# Side-chain swaps in an antibody Fv against an EF-Tu-like domain

This site posed a mixed chemical problem: its strands exposed aromatic and aliphatic side chains right beside acidic and basic ones. A binder had to cover the nonpolar surface without stranding the charges around it. The target was a translation elongation factor EFTu-like domain-containing protein, and the binder was an antibody Fv. All structures and binding effects reported here were computed, not measured.

Target sequence: MPEEKIGSVFDYFAKIGVAAVRIEEGTLRVGDTIHIKGHTTDFTQQVTSMQIEKQPVEEAKPGDEVGIKVEDRVRRGDKVYKVIE

Starting design: VH: EVQLQESGPSLVKPSQTLSLTCSVTGDFNPFGKWSWIRKFPGNKLEYMGYITGSGNTNYHPSLKSRISITRDTSKNQYYLQLNSVTTEDTATYYCARNSGTYWGQGTSVTVSS VL: DIVLTQSPATLSVTPGDSVSLSCRASQSVGNNLHWYQQKSHESPRLLIKYVKYLQSGIPSRFSGSGSGTDFTLSINSVETEDFGMYFCQQDNDNNATFGGGTKLEIK

Structure prediction before any mutation:
């Protein structure tokens, strides 16, 4: 499955299951499939929601720092890839 | 729009602790980073470290033994402490948000006897 | 530490000239390279993030290119308000670093 790195995790809010992700390349949209990978992290999920500032957004672009609901624990430094269909 | 303002002493004696406050007004973004950066005489910039919305910190290795970055989210304030200062710590200190998307005005600190 | 080497240290030009400022990294930083401008008595201002993405409000005469270890900031037709210091910055690893800067000054 081709993948493009689109960003990285810089924070994680365990109580609400949200990763703070910095978008570094490309565009991420709600509904995209992402692969989150790091030393202790390796899983794939759909992006079901994103927030910038406290507002839901449908897309995120380079330089955006977004909250993404995640299905499993992530750690700072984990890389986020967009799965290309 | 986020606005940042640094405050603290302009003169600190060697061996003392430098303590600075970054006061934030405007929208609060829980998913951002808050950084401290300083500019030395001669126009050299040094990234000192950051604190995240969940309270995690990361410090430049050369400063790790004497730097502390903390926060009080109820006051929208972020703090820098730099212990055991020397004249080489004389600089303009800036707080910044989201890797430098927003910068404070800077505060000049001189370390001198 | 990843060292960023900017060249030239000083660039003297006449308004209307087009210029290129170089930033070289001691090892690959991928696309995690950003450009800042700092004018006298002002705070730094982000111009370009992630090599090529222009910040909102920055004039289109500014552009960025490069990858890996070699990066360029280009200014097409320098205007009088463009004089000042230009810094590159990387944040590819845990230790964000700045370049030494290029001073853009009037000839």
């Amino acid at each position: 499955m081709p993948e493009e790195k689109i960003g990285s995790v810089f924070d994680y809010f365990a109580k609400i299951g949200v990763a703070a992700v910095r978008i570094e390349e490309g565009t991420l949209r709600v509904g995209d499939t992402i692969h989150i990978k790091g030393h202790t992290t390796d899983f794939t999920q759909q992006v079901t929601s994103m927030q910038i500032e406290k507002q839901p957004v449908e897309e995120a672009k380079p330089g955006d720092e977004v909250g993404i609901k995640v299905e499993d624990r992530v750690r700072r430094g984990d890389k986020v890839y967009k799965v290309i269909e | 729009e986020v606005q940042l303002q640094e405050s603290g002493p302009s003169l600190v004696k060697p061996s003392q602790t430098l303590s600075l406050t970054c006061s934030v007004t405007g929208d609060f973004n829980p998913f951002g980073k808050w950084s401290w950066i300083r500019k030395f005489p001669g126009n050299k910039l040094e990234y000192m470290g950051y604190i995240t919305g969940s309270g995690n910190t990361n410090y430049h290795p050369s400063l790790k033994s004497r730097i502390s970055i903390t926060r009080d989210t109820s006051k929208n304030q972020y703090y820098l402490q730099l212990n055991s200062v020397t004249t080489e710590d004389t600089a303009t200190y800036y707080c910044a948000r989201n890797s430098g998307t927003y910068w404070g005005q800077g505060t000049s600190v001189t370390v001198s006897s | 530490d990843i060292v960023l080497t900017q060249s030239p240290a000083t660039l003297s030009v006449t308004p209307g000239d087009s210029v290129s400022l170089s930033c070289r990294a001691s090892q690959s930083v991928g696309n995690n390279l950003h450009w800042y401008q700092q004018k006298s008595h002002e705070s730094p201002r982000l111009l370009i993030k992630y090599v090529k993405y222009l910040q909102s409000g920055i004039p289109s005469r500014f552009s960025g290119s490069g990858s890996g270890t070699d990066f360029t900031l280009s200014i097409n037709s320098v205007e009088t308000e463009d004089f000042g210091m230009y810094f590159c910055q990387q944040d590819n690893d845990n230790n964000a670093t700045f370049g030494g800067g290029t001073k853009l000054e009037i000839k």

H: and L: mark the binder's heavy and light chains, numbered sequentially rather than by an antibody scheme; unprefixed residues belong to the target. Each step modified the incumbent, the best design so far, and was compared with it.

## Step 1. H:Phe31Tyr

In CDR-H1, H:Phe31 lay against Phe13, Val18, Gln51 and Gly67. The tyrosine variant was predicted to bind more strongly and became the incumbent. Its ring traded Gln51 for Val66, while L:Asn31 lost a hydrogen bond to the Glu24 backbone. The new hydroxyl had no evident partner, so a better seat on the nonpolar strands was the likelier explanation.

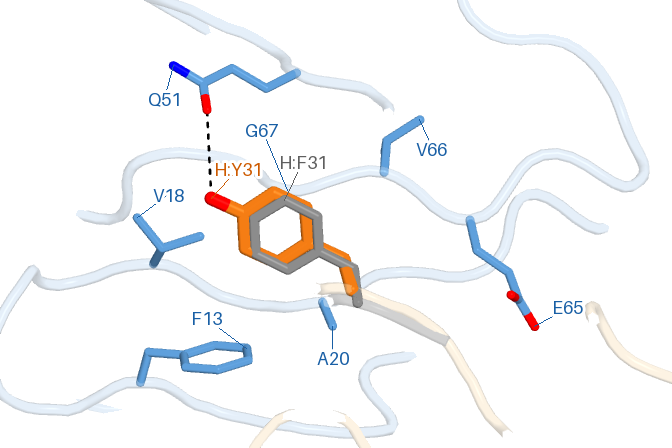
H:Phe31Tyr near Phe13, Val18, Val66 and Gly67, with the old side chain gray, the new one orange and target residues blue. Throughout, dashed lines are the polar contacts of just the one model drawn; the description keeps to bonds found in a majority of the models.

## Step 2. H:Tyr31Lys, H:Arg97Phe, L:Tyr50Thr

H:Tyr31 covered the nonpolar patch, H:Arg97 in CDR-H3 had no stable contact, and L:Tyr50 in CDR-L2 rested on Glu24 and Pro62. Relative to the incumbent, these swaps gave a far poorer predicted binder. No reliable pose emerged; removing two packing rings was a plausible cause.

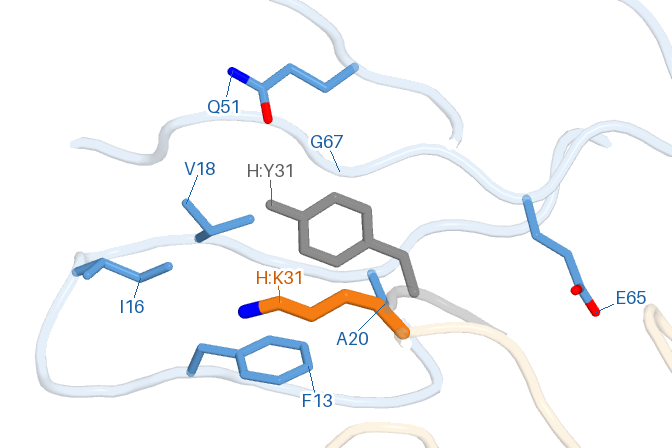
H:Tyr31Lys overlaid on the earlier pose, near Phe13, Val18 and Ala20.

## Step 3. H:Asn29Gly, H:Gly32Leu, L:Asn31Asp

H:Asn29 hydrogen-bonded to the backbone of Glu53 and Glu65. H:Gly32 grazed Phe10 and Glu65, and L:Asn31 in CDR-L1 grazed Glu24 and Glu25. The combination was a large loss for predicted binding. Its placement was uncertain, but lost hydrogen bonds, crowding by leucine or repulsion between acids could each have contributed.

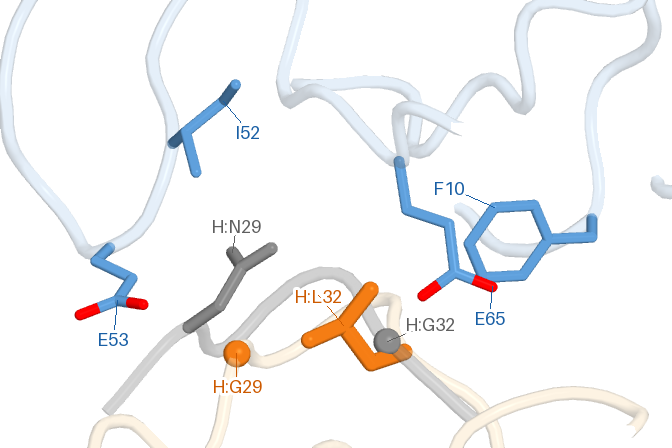
H:Asn29Gly and H:Gly32Leu overlaid on the earlier pose, near Phe10, Glu53 and Glu65.

## Step 4. H:Phe28Thr, H:Tyr31Phe, H:Ser54Thr

H:Phe28 brushed Glu53, H:Tyr31 occupied the patch, and H:Ser54 in CDR-H2 hydrogen-bonded to Asp11 and touched Phe13. Carrying these swaps, the binder was expected to attach far less firmly. No pose was dependable. Besides the reversal of step 1, threonine's extra methyl may have disturbed the fit at Asp11.

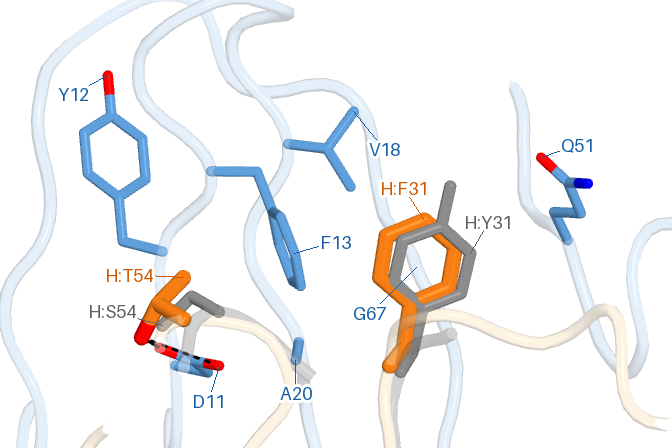
H:Tyr31Phe and H:Ser54Thr near Asp11, Phe13 and Val18.

## Step 5. H:Phe28Gln, H:Gly32Ser, H:Lys33Glu

H:Phe28 and H:Gly32 made only glancing contacts, while H:Lys33 packed on Phe10 close to the like-charged Arg22. When these swaps were introduced, predicted binding improved, and all were kept. H:Glu33 retained Phe10 and formed salt bridges with Arg22 and Arg76; the other two touched little or nothing. H:Tyr50 and L:Asn94 engaged Arg76 and H:Asn98 bonded to Glu65, although some hydrogen bonds to Asp11 and Arg22 disappeared. Turning repulsion into attraction probably helped, but that swap was not isolated.

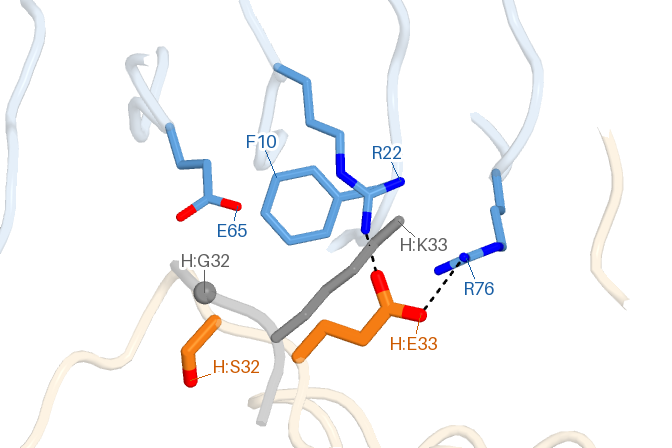
H:Lys33Glu and H:Gly32Ser near Phe10, Arg22, Glu65 and Arg76.

## Step 6. H:Pro30Ile

H:Pro30 rested against Lys54. The isoleucine variant was predicted to bind more strongly and was carried forward. It packed on Phe13 instead, likely extending the hydrophobic cover beside H:Tyr31.

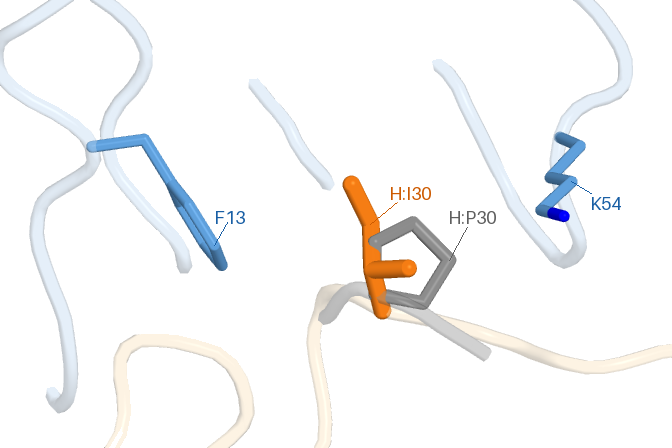
H:Pro30Ile with Phe13 and Lys54.

## Step 7. H:Ile30Met, H:Tyr50Glu, H:Gly53Leu

H:Ile30 touched Phe13. In CDR-H2, H:Tyr50 packed on and hydrogen-bonded to Arg76, and the H:Gly53 backbone bonded to Asp11. These swaps made a much poorer binder in the model. Without a trustworthy pose, the damage could not be assigned among the three contacts.

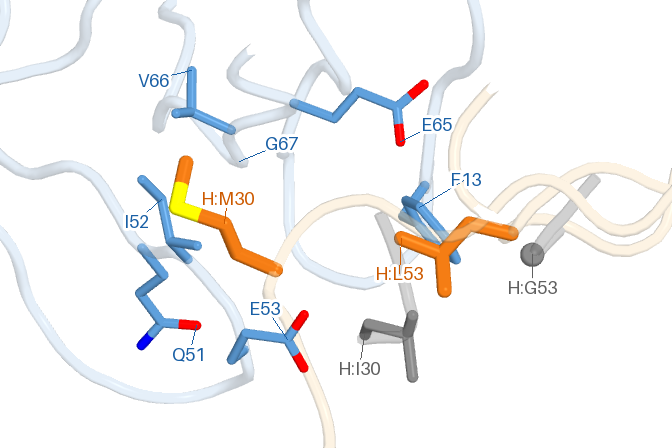
H:Ile30Met and H:Gly53Leu overlaid on the earlier pose, near Phe13, Gln51 and Glu53.

## Step 8. H:Ile30Phe, L:Tyr50Phe, L:Tyr53Phe

H:Ile30 lay on Phe13 and L:Tyr50 on Glu24, while L:Tyr53 packed on Glu25 and Pro62 and hydrogen-bonded to Glu25. The set was a large predicted loss. Packing persisted and even spread to Lys54 and Arg22, but Glu25 lost both that hydrogen bond and its salt bridge with L:Lys52. Framework residue L:Lys49 also came near Arg22. Extra nonpolar contact apparently could not offset poorer charge pairing.

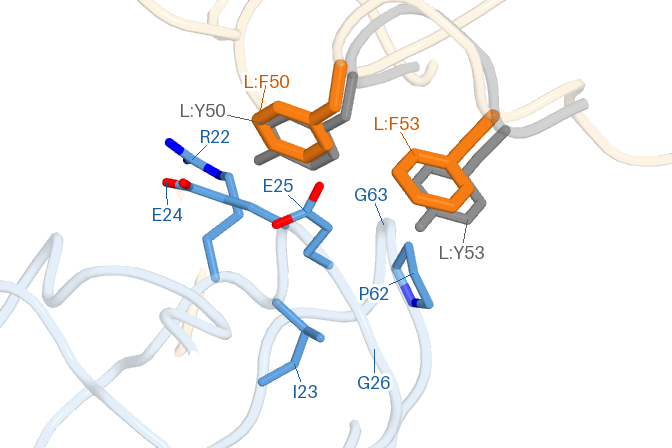
L:Tyr50Phe and L:Tyr53Phe near Arg22, Glu24, Glu25 and Pro62.

## Step 9. H:Ser32Gly, H:Glu33Ile, L:Asn92Ser

H:Ser32 skimmed Phe10 and Glu65, H:Glu33 bridged Arg22 and Arg76, and L:Asn92 in CDR-L3 had no lasting contact. With these swaps, the binder was expected to attach less firmly. Isoleucine kept Phe10 but could not form salt bridges, the likeliest cost. H:Tyr50 also stopped packing on Arg76, and new contacts from H:Asn56 and L:Asn31 did not compensate.

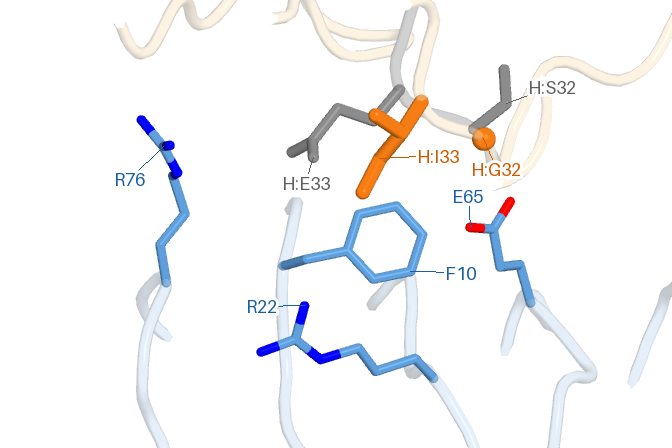
H:Glu33Ile and H:Ser32Gly near Phe10, Arg22, Glu65 and Arg76.

## Step 10. H:Asn58Ala, H:Asn98Ser, H:Ser99Met, L:Asn95His

H:Asn58 and L:Asn95 had no stable contacts. In CDR-H3, H:Asn98 grazed Arg22 and Glu65, and H:Ser99 grazed Glu65. Once the swaps were introduced, computed binding improved, and this design became the incumbent. H:Ser98 and H:Ser32 now hydrogen-bonded to Glu65, which lost a salt bridge with H:Arg97. The other new residues made no steady contact. The paired hydroxyls may have suited this carboxylate better.

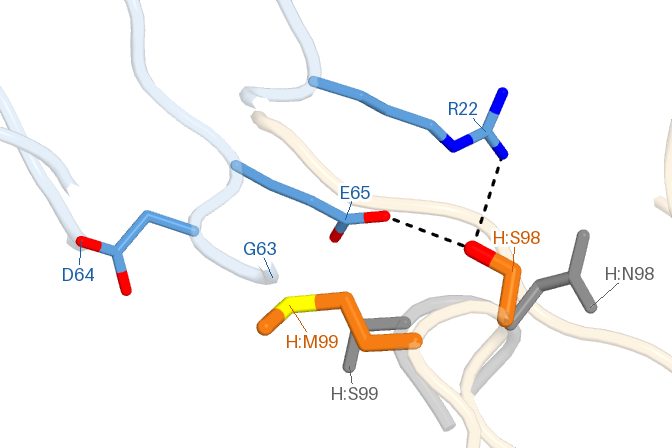
H:Asn98Ser and H:Ser99Met near Arg22, Asp64 and Glu65.

## Step 11. H:Asn29Leu, H:Ser54Asp, H:Arg97Ser, L:Tyr53Ser

H:Asn29 bonded to the Glu53 backbone, H:Ser54 bonded to Asp11, H:Arg97 brushed Glu53, and L:Tyr53 covered Glu25 and Pro62. This variant was predicted to bind far more weakly. It could not be placed reliably; putting an acid beside Asp11 was one of several possible liabilities.

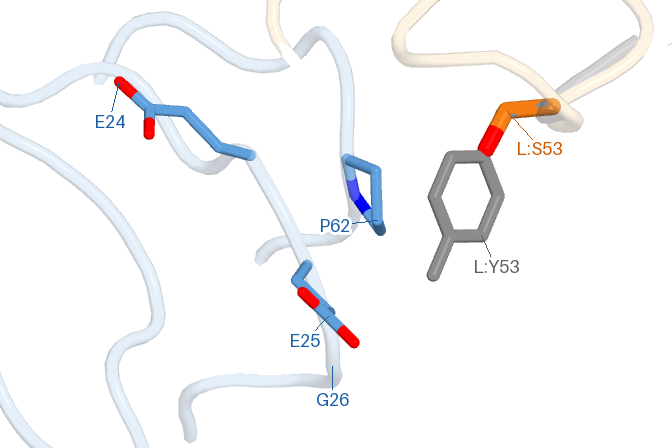
L:Tyr53Ser overlaid on the earlier pose, near Glu25 and Pro62.

## Step 12. H:Ser98Thr

H:Ser98 hydrogen-bonded to Glu65. Relative to the incumbent, threonine made a poorer predicted binder. It kept the bond and added packing on Glu65, so the contacts did not explain the decline. The branched side chain may have strained the loop.

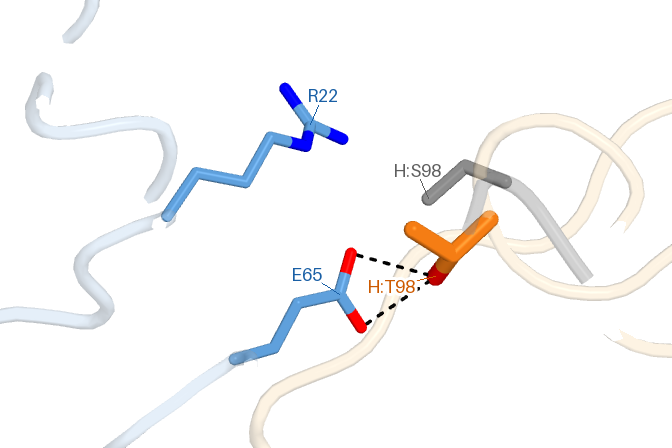
H:Ser98Thr with Arg22 and Glu65.

## Step 13. H:Met99Ser

H:Met99 had no steady contact with the target. Reverting it was a loss for predicted binding. Serine only grazed Glu65, and both H:Ser32 and H:Ser98 lost their hydrogen bonds to that residue. Methionine thus appeared to act indirectly, perhaps by holding those donors in place.

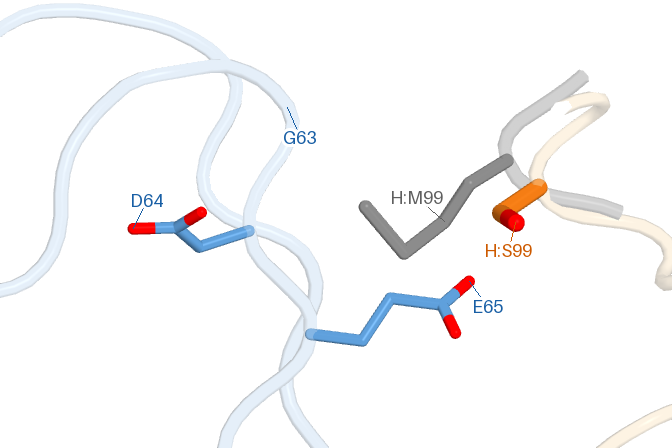
H:Met99Ser near Gly63, Asp64 and Glu65.

## Step 14. H:Asp27Glu, H:Tyr31Thr, H:Ser98Val, L:Tyr53Arg

H:Asp27 sat near the like-charged Glu53, and H:Tyr31 covered the patch, by now including Ala20. H:Ser98 bonded to Glu65, and L:Tyr53 lay on Glu25 and Pro62. Carrying these swaps, the binder was expected to hold far less firmly. No credible pose was found, plausibly because two rings and a hydrogen bond went at once.

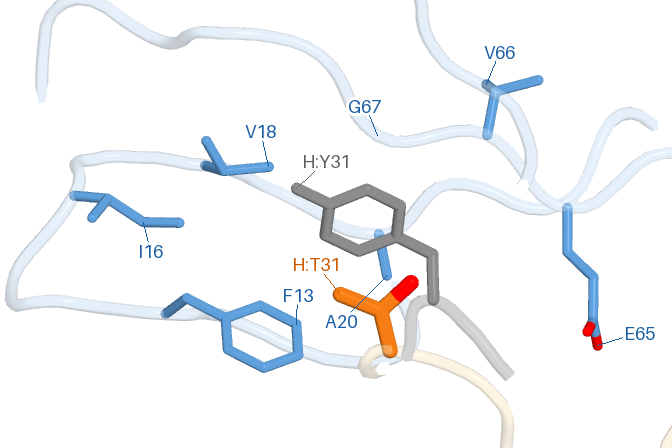
H:Tyr31Thr overlaid on the earlier pose, near Phe13, Val18, Ala20 and Val66.

## Step 15. H:Ile30Thr, H:Tyr31Ala, H:Gly53Lys, L:Asp93Phe

H:Ile30 and H:Tyr31 shared Phe13, H:Gly53 bonded to Asp11, and L:Asp93 in CDR-L3 formed a salt bridge with Lys79. When these swaps were introduced, predicted binding weakened sharply. The pose was unresolved, but the smaller residues probably uncovered the patch, and phenylalanine could not pair with Lys79.

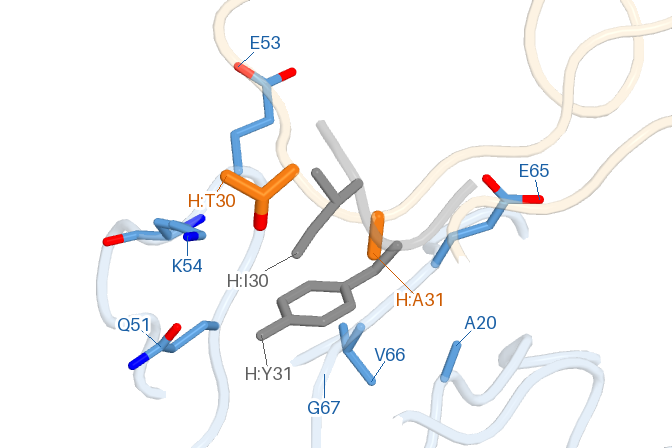
H:Tyr31Ala and H:Ile30Thr overlaid on the earlier pose, near Ala20, Val66 and Gly67.

## Step 16. L:Asn32Lys

In CDR-L1, L:Asn32 made only slight contact with Glu24. The lysine variant was predicted to bind about as strongly as the incumbent and was not adopted. It formed a salt bridge with Glu24 but approached Lys5 and Lys79, so attraction and repulsion may have cancelled.

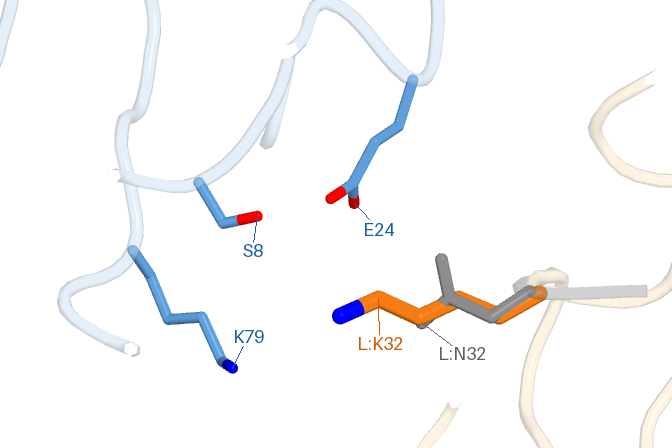
L:Asn32Lys with Ser8, Glu24 and Lys79.

## Step 17. H:Tyr50Leu

H:Tyr50 both packed on and hydrogen-bonded to Arg76. Leucine gave a poorer binder in the prediction. It kept the packing but not the bond, while L:Tyr50 gained contact with Arg22. Arg76 seemed to prefer a polar aromatic partner to a purely aliphatic one.

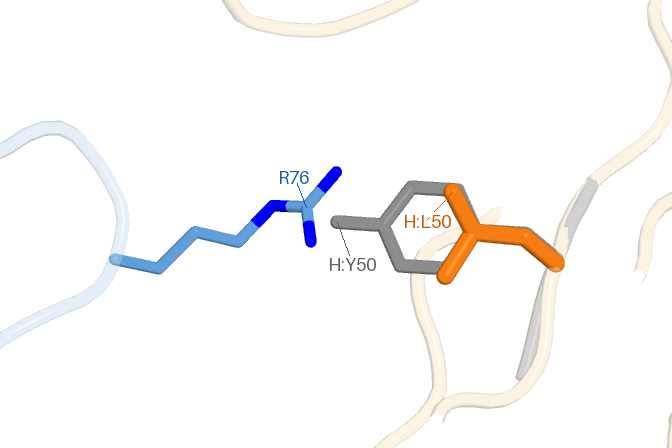
H:Tyr50Leu with Arg76.

## Step 18. H:Asn29Gln, H:Gly53Leu, H:Ser54Ala

H:Asn29 bonded to the Glu53 backbone, while H:Gly53 and H:Ser54 held Asp11 through their backbones and the serine hydroxyl. The combination was a large predicted loss. Glutamine only skimmed Glu53 and Lys54, leucine packed on Phe13 but lost the Asp11 bond, and alanine kept its backbone bond and Phe13 contact without the hydroxyl. A new bond from H:Asn56 to Asp11 apparently could not replace the lost hydrogen bonds.

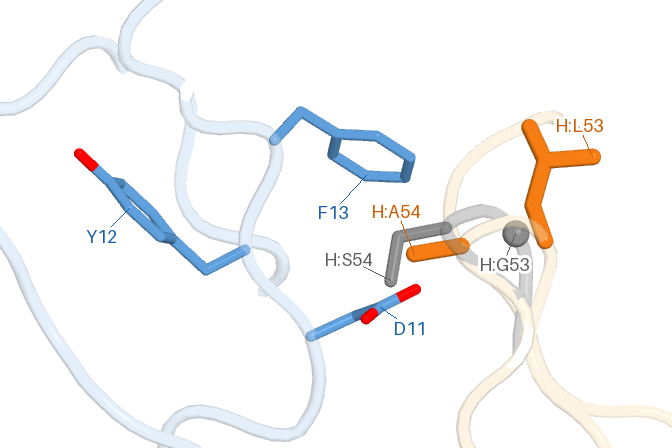
H:Ser54Ala and H:Gly53Leu near Asp11, Tyr12 and Phe13.

## The resulting design

The best design came from step 10 and retained the swaps of steps 1, 5 and 6. It was predicted to bind far better than the start, with a confidently modelled interface.

Final design: VH: EVQLQESGPSLVKPSQTLSLTCSVTGDQNIYSEWSWIRKFPGNKLEYMGYITGSGNTAYHPSLKSRISITRDTSKNQYYLQLNSVTTEDTATYYCARSMGTYWGQGTSVTVSS VL: DIVLTQSPATLSVTPGDSVSLSCRASQSVGNNLHWYQQKSHESPRLLIKYVKYLQSGIPSRFSGSGSGTDFTLSINSVETEDFGMYFCQQDNDNHATFGGGTKLEIK

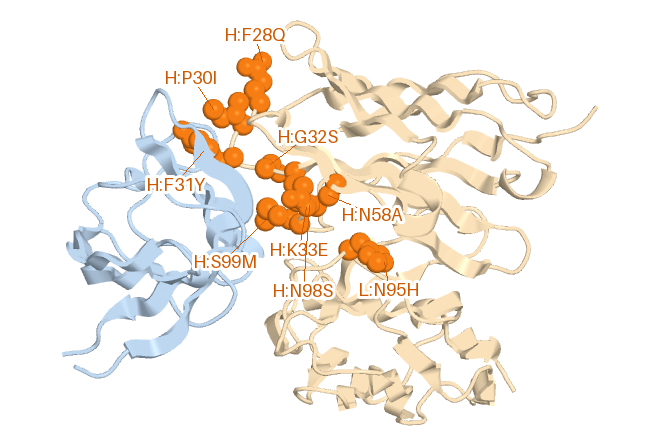
The final complex, with the target pale blue, the binder pale orange and side chains differing from the start as orange spheres.

## What the predictions favored

The predictions favored a hydrophobic anchor ringed by matched polar groups. Aromatic H:Tyr31 covered Phe13, Val18, Ala20, Val66 and Gly67, with aliphatic H:Ile30 alongside. The basic pair Arg22 and Arg76 suited an acid at H:33, with tyrosine at H:50 also holding Arg76. Asp11 and Glu65 suited small hydrogen-bond donors: H:Thr52, the H:Gly53 backbone and H:Ser54 for the former, and H:Ser32 and H:Ser98, apparently supported by H:Met99, for the latter. At the rim, H:Asn29 held the Glu53 backbone, L:Tyr50 and L:Tyr53 covered Glu24, Glu25 and Pro62, and L:Asp93 paired with Lys79.

Single swaps argued against threonine at H:98, serine at H:99 and leucine at H:50, and lysine at L:32 offered no predicted gain. Less directly, combined swaps argued against losing the ring at H:31, enlarging H:Gly53, replacing H:Asn29 or H:Ser54, and trading polar partners of the target's charges for nonpolar contact.